Mutating a nanobody against a cupin domain protein

The starting design is a nanobody (VHH) modelled against a cupin domain-containing protein from an unclassified Microcoleus. Complexes and binding outcomes alike are computed predictions, not measurements.

Target sequence, possibly one domain of the protein: MTIVRGNNADKFEVPGVIVTKIAAPSTGASEVLMFHAELEPGALNPTHVHDHEEIVYCMAGTMKGTIGDREVELQAGDTMIVPPHVYHNLVNHGEEQLEVICAMPAGTQNWDDQNQRMSPPPWTL

Starting binder: QVQLVESGGALVQPGGSLRLSCAASGFTVSSYLMRWYRQAPGKEREWVAGMNNDGSSTSYEDSVKGRFTISRDDARNTVYLQMNSLKPEDTAVYYCNVYSWFEYWGQGTQVTVSS

In silico complex, binder last:
């Protein structure tokens, strides 16, 4: 049993995005990982695909994206459930910061829009 | 701040070789998927090659397989594209790209294959 204290959670900064590791194998979670992402206006997660389901919960702000061929829009309180092997993306089209919480099985693999295997992001390890 | 700077583009004859470089700053190339794209005049930008962070997982667009090789030098934080047996059809601006929770492009380097 492990307690992860939020004040000491690992953070990762990339342009326009701050990601906080909530739970991952490195923090003692063996089956499910979870992270929080803060996206500035215009920031995005470009098109990619997973071999497992991903849950994206919109905590604050608004987002647009695609799941397969369908366009979607989420606001605070909304959840996007992405099936395995379905290409998806998201973008903060709003004027305010977007905050999401994402969860998926530990060990989930990723591929880009050219179907090349992507290395797991450090906040999932 | 993220920056990608391509270099090495030149005018070469058909059958020649070039090595392109993409010097990265603001992130570590071995942590992310690094890709090469190219854009010929009047055409859409097309994917050429990619390399994931373990360095051994590489992929190539069919028309360049066996002729082009992506590689990297982690100490220099630089990605390369070795281009052999160049053809006039390879004439394009070549772009370096990083792909993650963000996407960045370099400004490109011109490769011209002409007699």
């Amino acid at each position: 049993m492990t307690i992860v204290r939020g004040n000491n959670a690992d953070k990762f900064e990339v342009p326009g995005v701050i990601v906080t590791k909530i739970a991952a194998p490195s923090t003692g979670a063996s089956e499910v990982l979870m992270f929080h992402a803060e996206l500035e206006p215009g920031a995005l997660n470009p098109t990619h695909v997973h071999d497992h389901e991903e849950i994206v919960y919109c905590m604050a702000g608004t987002m647009k994206g695609t799941i397969g061929d369908r366009e979607v829009e989420l606001q605070a309180g909304d959840t996007m459930i992405v099936p395995p092997h379905v290409y998806h993306n998201l973008v903060n089209h709003g004027e305010e910061q977007l905050e999401v919480i994402c969860a998926m099985p530990a060990g989930t693999q990723n591929w880009d829009d050219q179907n090349q295997r992507m290395s797991p992001p450090p906040w999932t390890l | 701040q993220v920056q990608l700077v391509e270099s090495g583009g030149a005018l070469v004859q058909p059958g020649g070789s070039l090595r392109l470089s993409c010097a990265a700053s603001g992130f570590t190339v071995s942590s992310y998927l690094m890709r090469w794209y190219r854009q010929a005049p009047g055409k859409e930008r097309e994917w050429v090659a990619g390399m994931n962070n373990d360095g051994s997982s590489t992929s190539y667009e069919d028309s360049v397989k066996g002729r082009f090789t992506i590689s990297r030098d982690d100490a220099r934080n630089t990605v390369y594209l070795q281009m052999n047996s160049l053809k006039p059809e390879d004439t394009a601006v070549y772009y370096c790209n990083v792909y993650s929770w963000f996407e960045y492009w370099g400004q490109g380097t011109q490769v011209t294959v002409s007699s």

Residues are numbered sequentially along each chain, not by an antibody scheme. The binder's CDR3 lies against target V14, P15, P46 and T47, with its W101 among target F35, A37, L39, N45 and W123. CDR1, CDR2 and framework W47 meet the target stretch from D112 to S119. Each trial mutates the parent, meaning the best design so far.

1. How does mutating L to V at position 33, N to P at 53, Y to R at 99 and Y to R at 104 change predicted affinity? Binder L33 touches target D112, Q116 and M118, and N53 hydrogen-bonds to target S119. Y99 engages target P46, T47, D112 and D113, while Y104 touches target P15. Prediction: it probably lowers affinity greatly, and the parent stays. No reliable complex emerges, and no single mutation can be blamed.

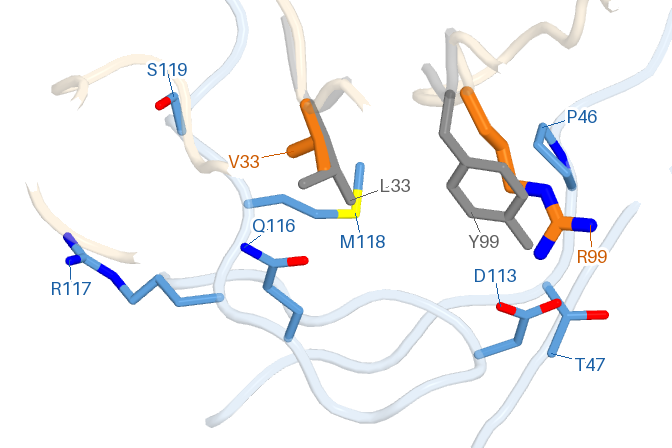
Y to R at 99 and L to V at 33, overlaid on the parent's pose near target P46, T47, D113 and M118, with old side chains gray, new ones orange and target residues blue. These views use one predicted model apiece and draw its polar contacts as dashes; the discussion ignores those that don't recur across predictions.

2. Is the binder predicted to bind better or worse with N to L at position 52, T to I at 58, W to G at 101 and F to E at 102? Binder N52 and T58 graze the target around Q116, W101 fills the site lined by target F35 and W123, and F102 covers target V14 and P15. Prediction: far worse, apparently, so the parent stays. The model cannot place this variant with confidence. Losing two aromatic side chains is a plausible cause, though neither is isolated here.

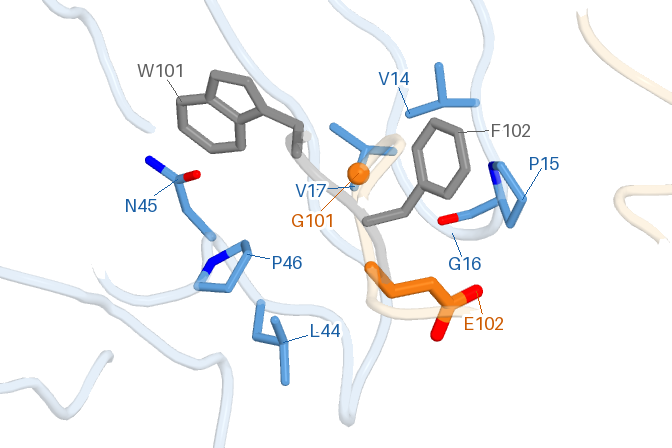
W to G at 101 and F to E at 102, overlaid on the parent's pose near target V14, P15 and N45.

3. True or false: with N to G at position 52, where the asparagine brushes target Q116, R117 and S119, the binder is no longer expected to bind as well as the parent. Prediction: true, it binds less well and is dropped. Glycine keeps only a faint contact with target Q116. The asparagine's light contacts may add up, or glycine may make CDR2 too flexible.

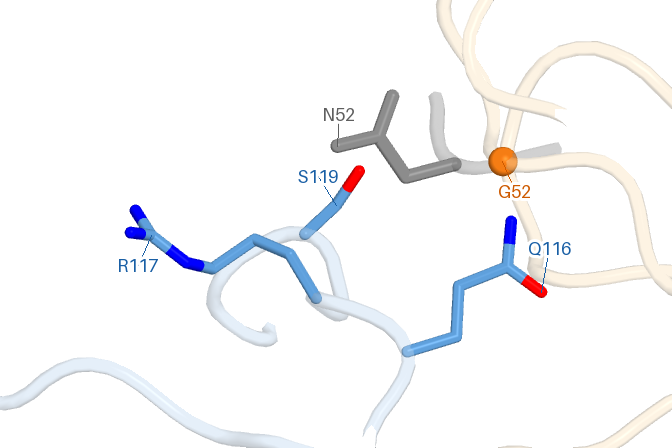
N to G at 52, with target Q116, R117 and S119.

4. Binder F102 rests on target V14 and P15. In the model, does F to E at position 102 tighten or loosen the complex? Prediction: it loosens it greatly, and the parent stays. No dependable pose is found. A carboxylate is costly to strip of water, and this nonpolar patch likely offers nothing in return.

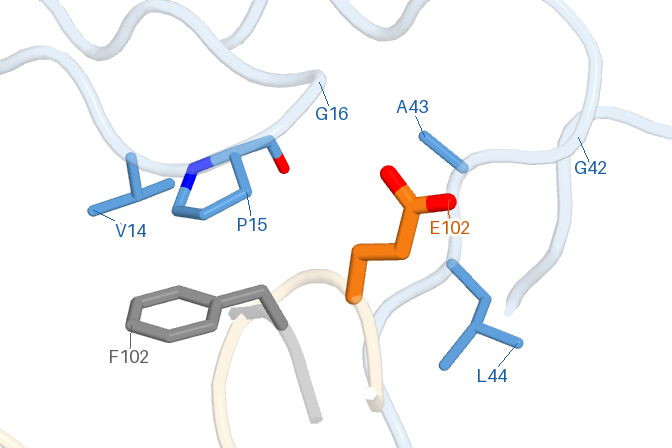
F to E at 102, with target V14, P15 and L44.

5. Binder L33 lies against target D112, Q116 and M118. How does L to R at position 33 change computed affinity? Prediction: it probably raises it, and this variant becomes the parent. R33 forms a salt bridge with target D112 and still touches M118. Binder N52 gains a hydrogen bond to the backbone of target R117, while G50 loses its bond to target Q116 and Y104 leaves target P15. Arginine likely suits the spot because its tip pairs with the acid while its long stem preserves nonpolar contact.

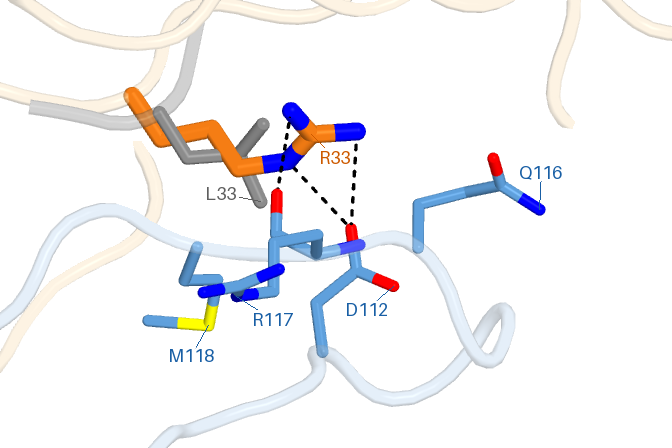
L to R at 33, with target D112, Q116, R117 and M118.

6. Would predicted binding be better or worse with Y to A at position 32, R to L at 33, N to E at 52 and S to L at 100? Binder Y32 touches target V14, R33 pairs with target D112, N52 bonds to the backbone of target R117, and S100 skims target N45 and P46. Prediction: much worse, and the parent stays. The binder shifts, bringing A32, L33 and L100 toward target S119 and pairing E52 with target R117. Both R33's salt bridge and those from binder R35 to target D112 and D113 disappear. The new contacts seem a poor trade, but the mutations cannot be judged separately.

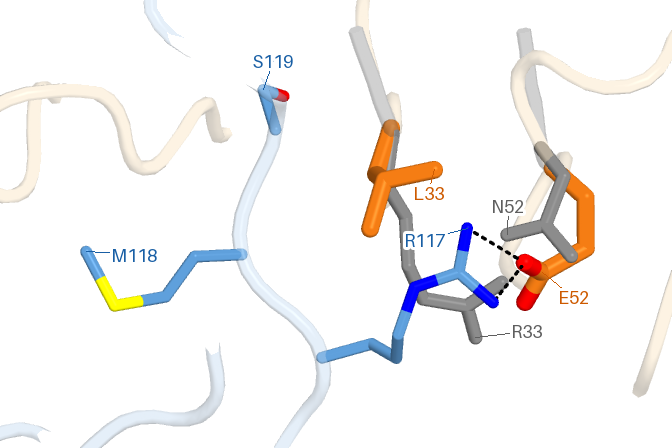
R to L at 33 and N to E at 52, with the parent overlaid on the variant's pose beside target R117, M118 and S119.

7. True or false: with F to L at position 102, replacing the ring against target V14 and P15, the modelled binder no longer binds as well as the parent. Prediction: true, it binds less well and is set aside. L102 touches target P15, V17 and A43 but not V14, and binder Y37 loses a hydrogen bond to target Q114. With this parent's CDR3, the smaller side chain may cover the patch less effectively.

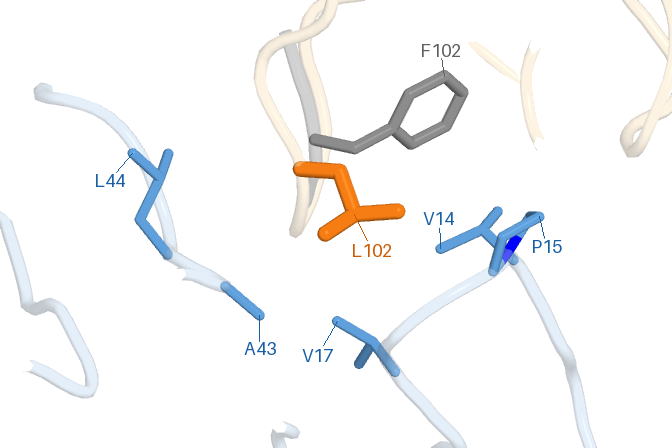
F to L at 102, with target V14, P15, V17 and A43.

8. Does F to N at position 102, again replacing the ring on target V14 and P15, tighten or loosen the modelled complex? Prediction: it loosens it, so the parent stays. N102 hydrogen-bonds to the backbones of target P15 and L44 and touches A43, but binder Y99 loses its hold on target D113. The new bonds apparently do not repay these losses of contact.

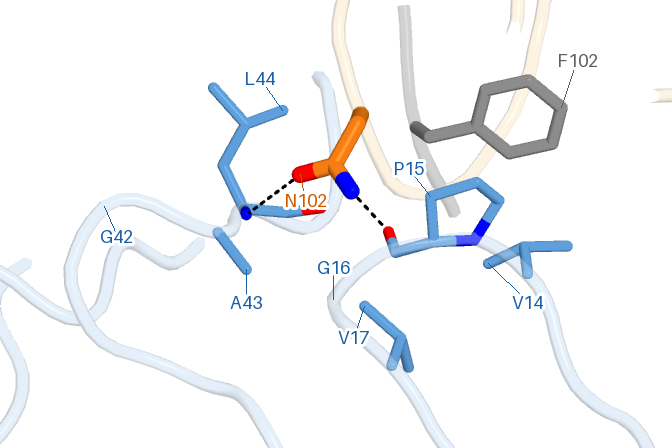
F to N at 102, with target V14, P15, A43 and L44.

9. Binder R35 forms salt bridges with target D112 and D113. How does R to N at position 35 change predicted affinity? Prediction: it probably lowers it sharply, and the mutation is discarded. The model finds no convincing placement. Short, neutral asparagine presumably cannot replace a long, positive side chain serving both acids.

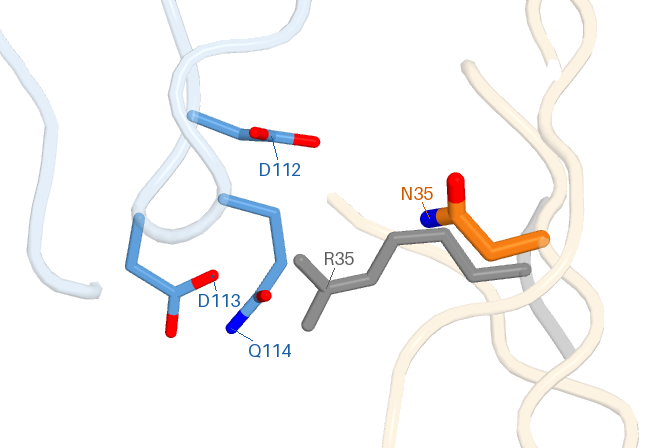
R to N at 35, with target D112, D113 and Q114.

10. Binder Y99 contacts target P46, D112 and M118, and hydrogen-bonds to target D113 and the T47 backbone. Is binding expected to be better or worse after Y to V at position 99? Prediction: far worse, and the parent stays. No trustworthy complex forms. Valine lacks both the broad ring and the hydroxyl, which likely let tyrosine join these two target loops.

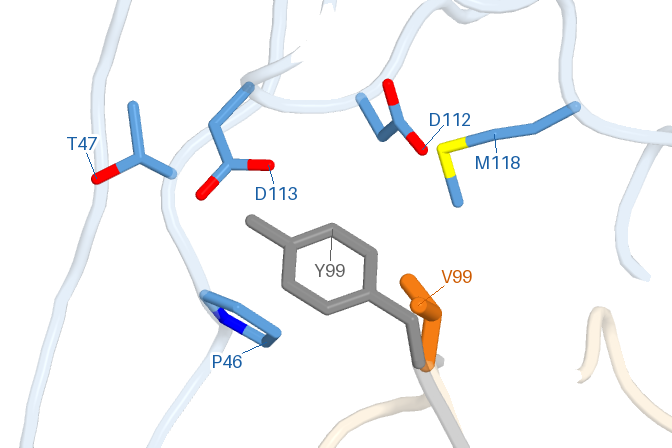
Y to V at 99, with target P46, T47, D112, D113 and M118.

11. True or false: with S to T at position 100, where the serine only grazes target N45 and P46, the binder is no longer predicted to bind as well as the parent. Prediction: true, it binds less well and is not kept. T100 keeps those faint contacts and brushes target W123, while binder N52 gains contact with target S119. The contacts do not explain the loss; a branched side chain may strain the loop.

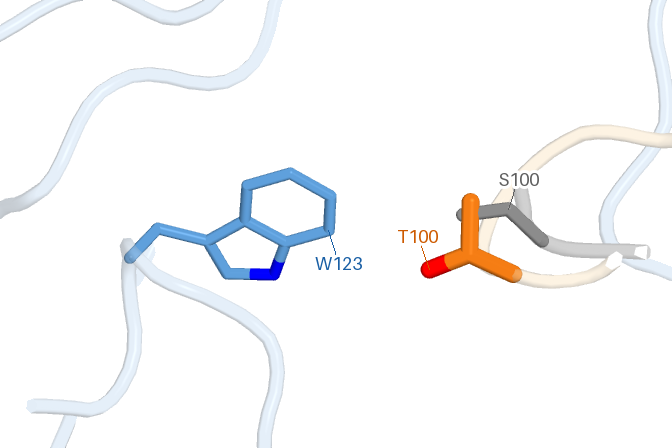
S to T at 100, with target W123.

12. Do S to T at position 31, S to G at 100, F to L at 102 and E to D at 103 tighten or loosen the modelled complex? Binder S31 has no lasting target contact, S100 and E103 skim the target around P46, and F102 covers target V14 and P15. Prediction: they tighten it, and all four pass into the new parent. T31 stays clear of the target, G100 brushes target P46 and M118, L102 touches target P15, and D103 settles against target P46. Binder R33 also lies closer against target D112. Leucine at 102 was unfavorable alone, so its companions either outweigh it or help it fit, perhaps by reshaping CDR3.

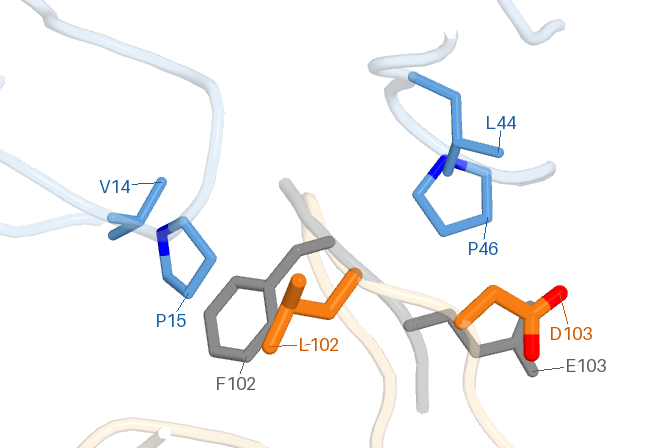
F to L at 102 and E to D at 103, with target V14, P15, L44 and P46.

13. Binder S59 touches and hydrogen-bonds to target Q116. How does S to G at position 59 change computed affinity? Prediction: it probably lowers it, and the parent stays. Glycine hardly reaches target Q116, although binder R33 gains contacts with target Q116, R117 and M118. The missing hydroxyl bond is the likely cost.

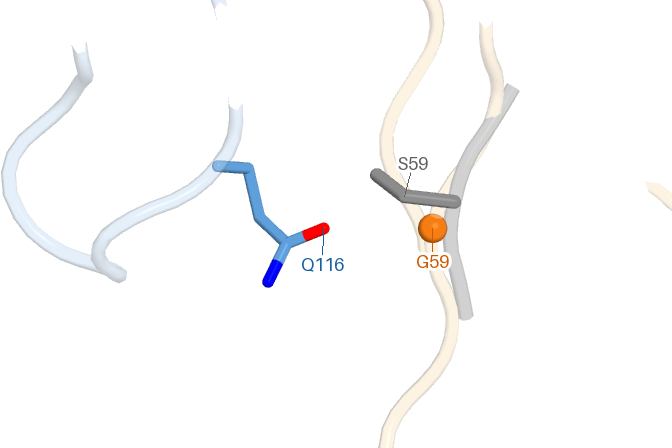
S to G at 59, with target Q116.

14. Binder T58 makes no persistent contact with the target. Would modelled binding be better or worse after T to I at position 58? Prediction: neither, it should be similar, and the parent is retained. I58 also stays off the target, which likely explains the tolerance. Elsewhere, binder R33 touches target M118 and binder D54 bonds to target S119, without evident benefit.

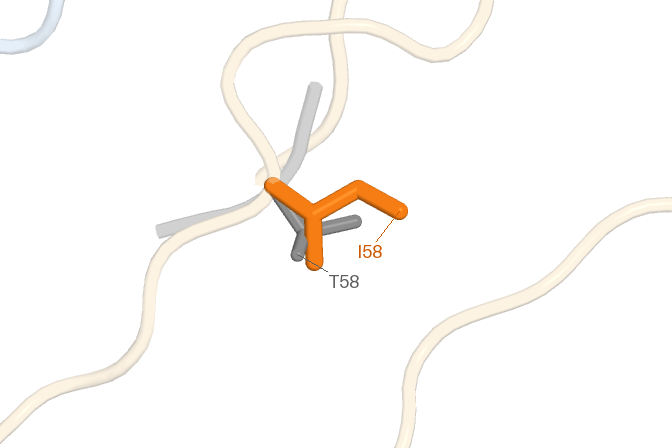
T to I at 58, with no target residue close enough to draw.

15. True or false: with L to N at position 102, where the leucine rests on target P15, the binder is no longer expected to bind as well as the parent. Prediction: true, it binds less well and is dropped. N102 again bonds to the backbones of target P15 and L44 and touches A43. Binder Y99 loses its bond to target D113, and W101 loses contact with target F35. Asparagine may win its bonds by pulling CDR3 away from more valuable contacts.

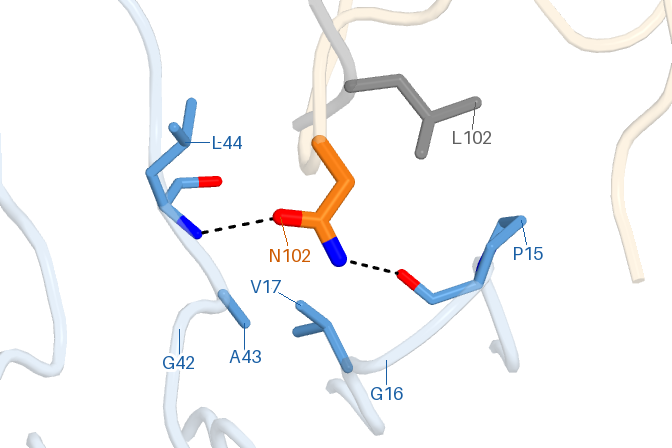
L to N at 102, with target P15, A43 and L44.

16. Binder Y32 leans on target V14. Does Y to A at position 32 tighten or loosen the modelled complex? Prediction: it tightens it, giving a new parent. A32 has no steady contact, but binder F27 now meets target P15 and N52 meets target S119, while R33 lies less closely against target D112. Removing the bulky ring may let CDR1 settle better. The same mutation was in trial 6, so a poor group can hide a useful member.

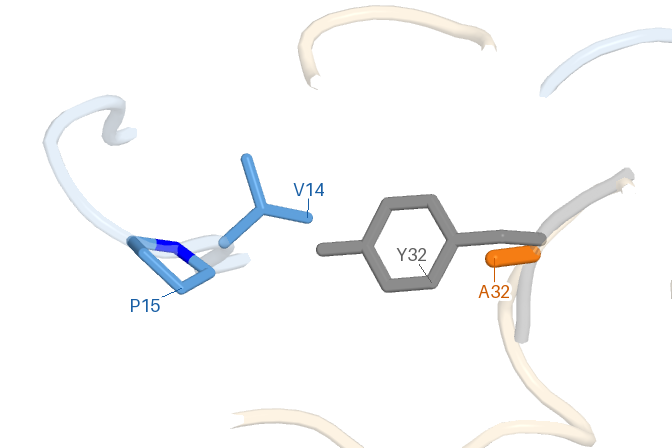
Y to A at 32, with target V14 and P15.

17. How do V to F at position 29, R to L at 33, L to F at 102 and D to E at 103 change predicted affinity? Binder V29 has no regular target contact, R33 engages target D112 and M118, and L102 and D103 touch target P15 and P46 respectively. Prediction: they probably lower it greatly, and the parent stays. No credible pose results. Losing R33's salt bridge is a reasonable suspect given trial 5, but the other mutations may contribute.

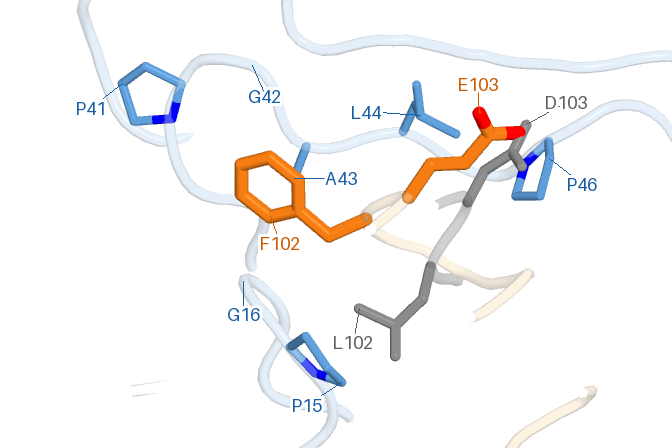
L to F at 102 and D to E at 103, with target P15, L44 and P46.

The best design comes from trial 16. It carries S to T at 31, Y to A at 32, L to R at 33, S to G at 100, F to L at 102 and E to D at 103. It is predicted to bind far better than the starting design, with a confidently modelled interface.

Final binder: QVQLVESGGALVQPGGSLRLSCAASGFTVSTARMRWYRQAPGKEREWVAGMNNDGSSTSYEDSVKGRFTISRDDARNTVYLQMNSLKPEDTAVYYCNVYGWLDYWGQGTQVTVSS

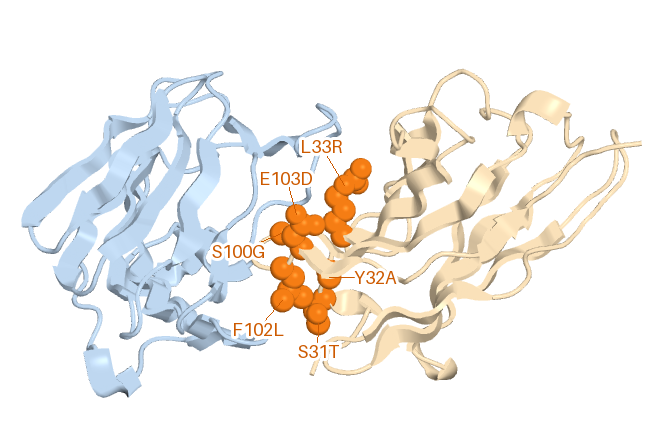
The final complex, with the target pale blue, the binder pale orange and side chains that differ from the start as orange spheres.

For this target, the predictions favor arginines at binder positions 33 and 35, facing target D112 and D113, and tyrosine at 99, linking those acids to target P46 and T47. Binder W101 sits among target V17, F35, A37, L39, N45 and W123; a large aromatic seems suited there, though it was never mutated alone. Position 102 favors a nonpolar side chain over target P15, with phenylalanine ahead in the earlier CDR3 and leucine retained alongside G100 and D103.

Along target Q116 to S119, the predictions favor small hydrogen-bonding residues such as binder N52 and S59. Alanine is preferred to tyrosine at 32, and position 58 tolerates isoleucine. The predictions argue against glutamate or asparagine at 102, threonine at 100, glycine at 52 or 59, and giving up the charge at 35 or the tyrosine at 99.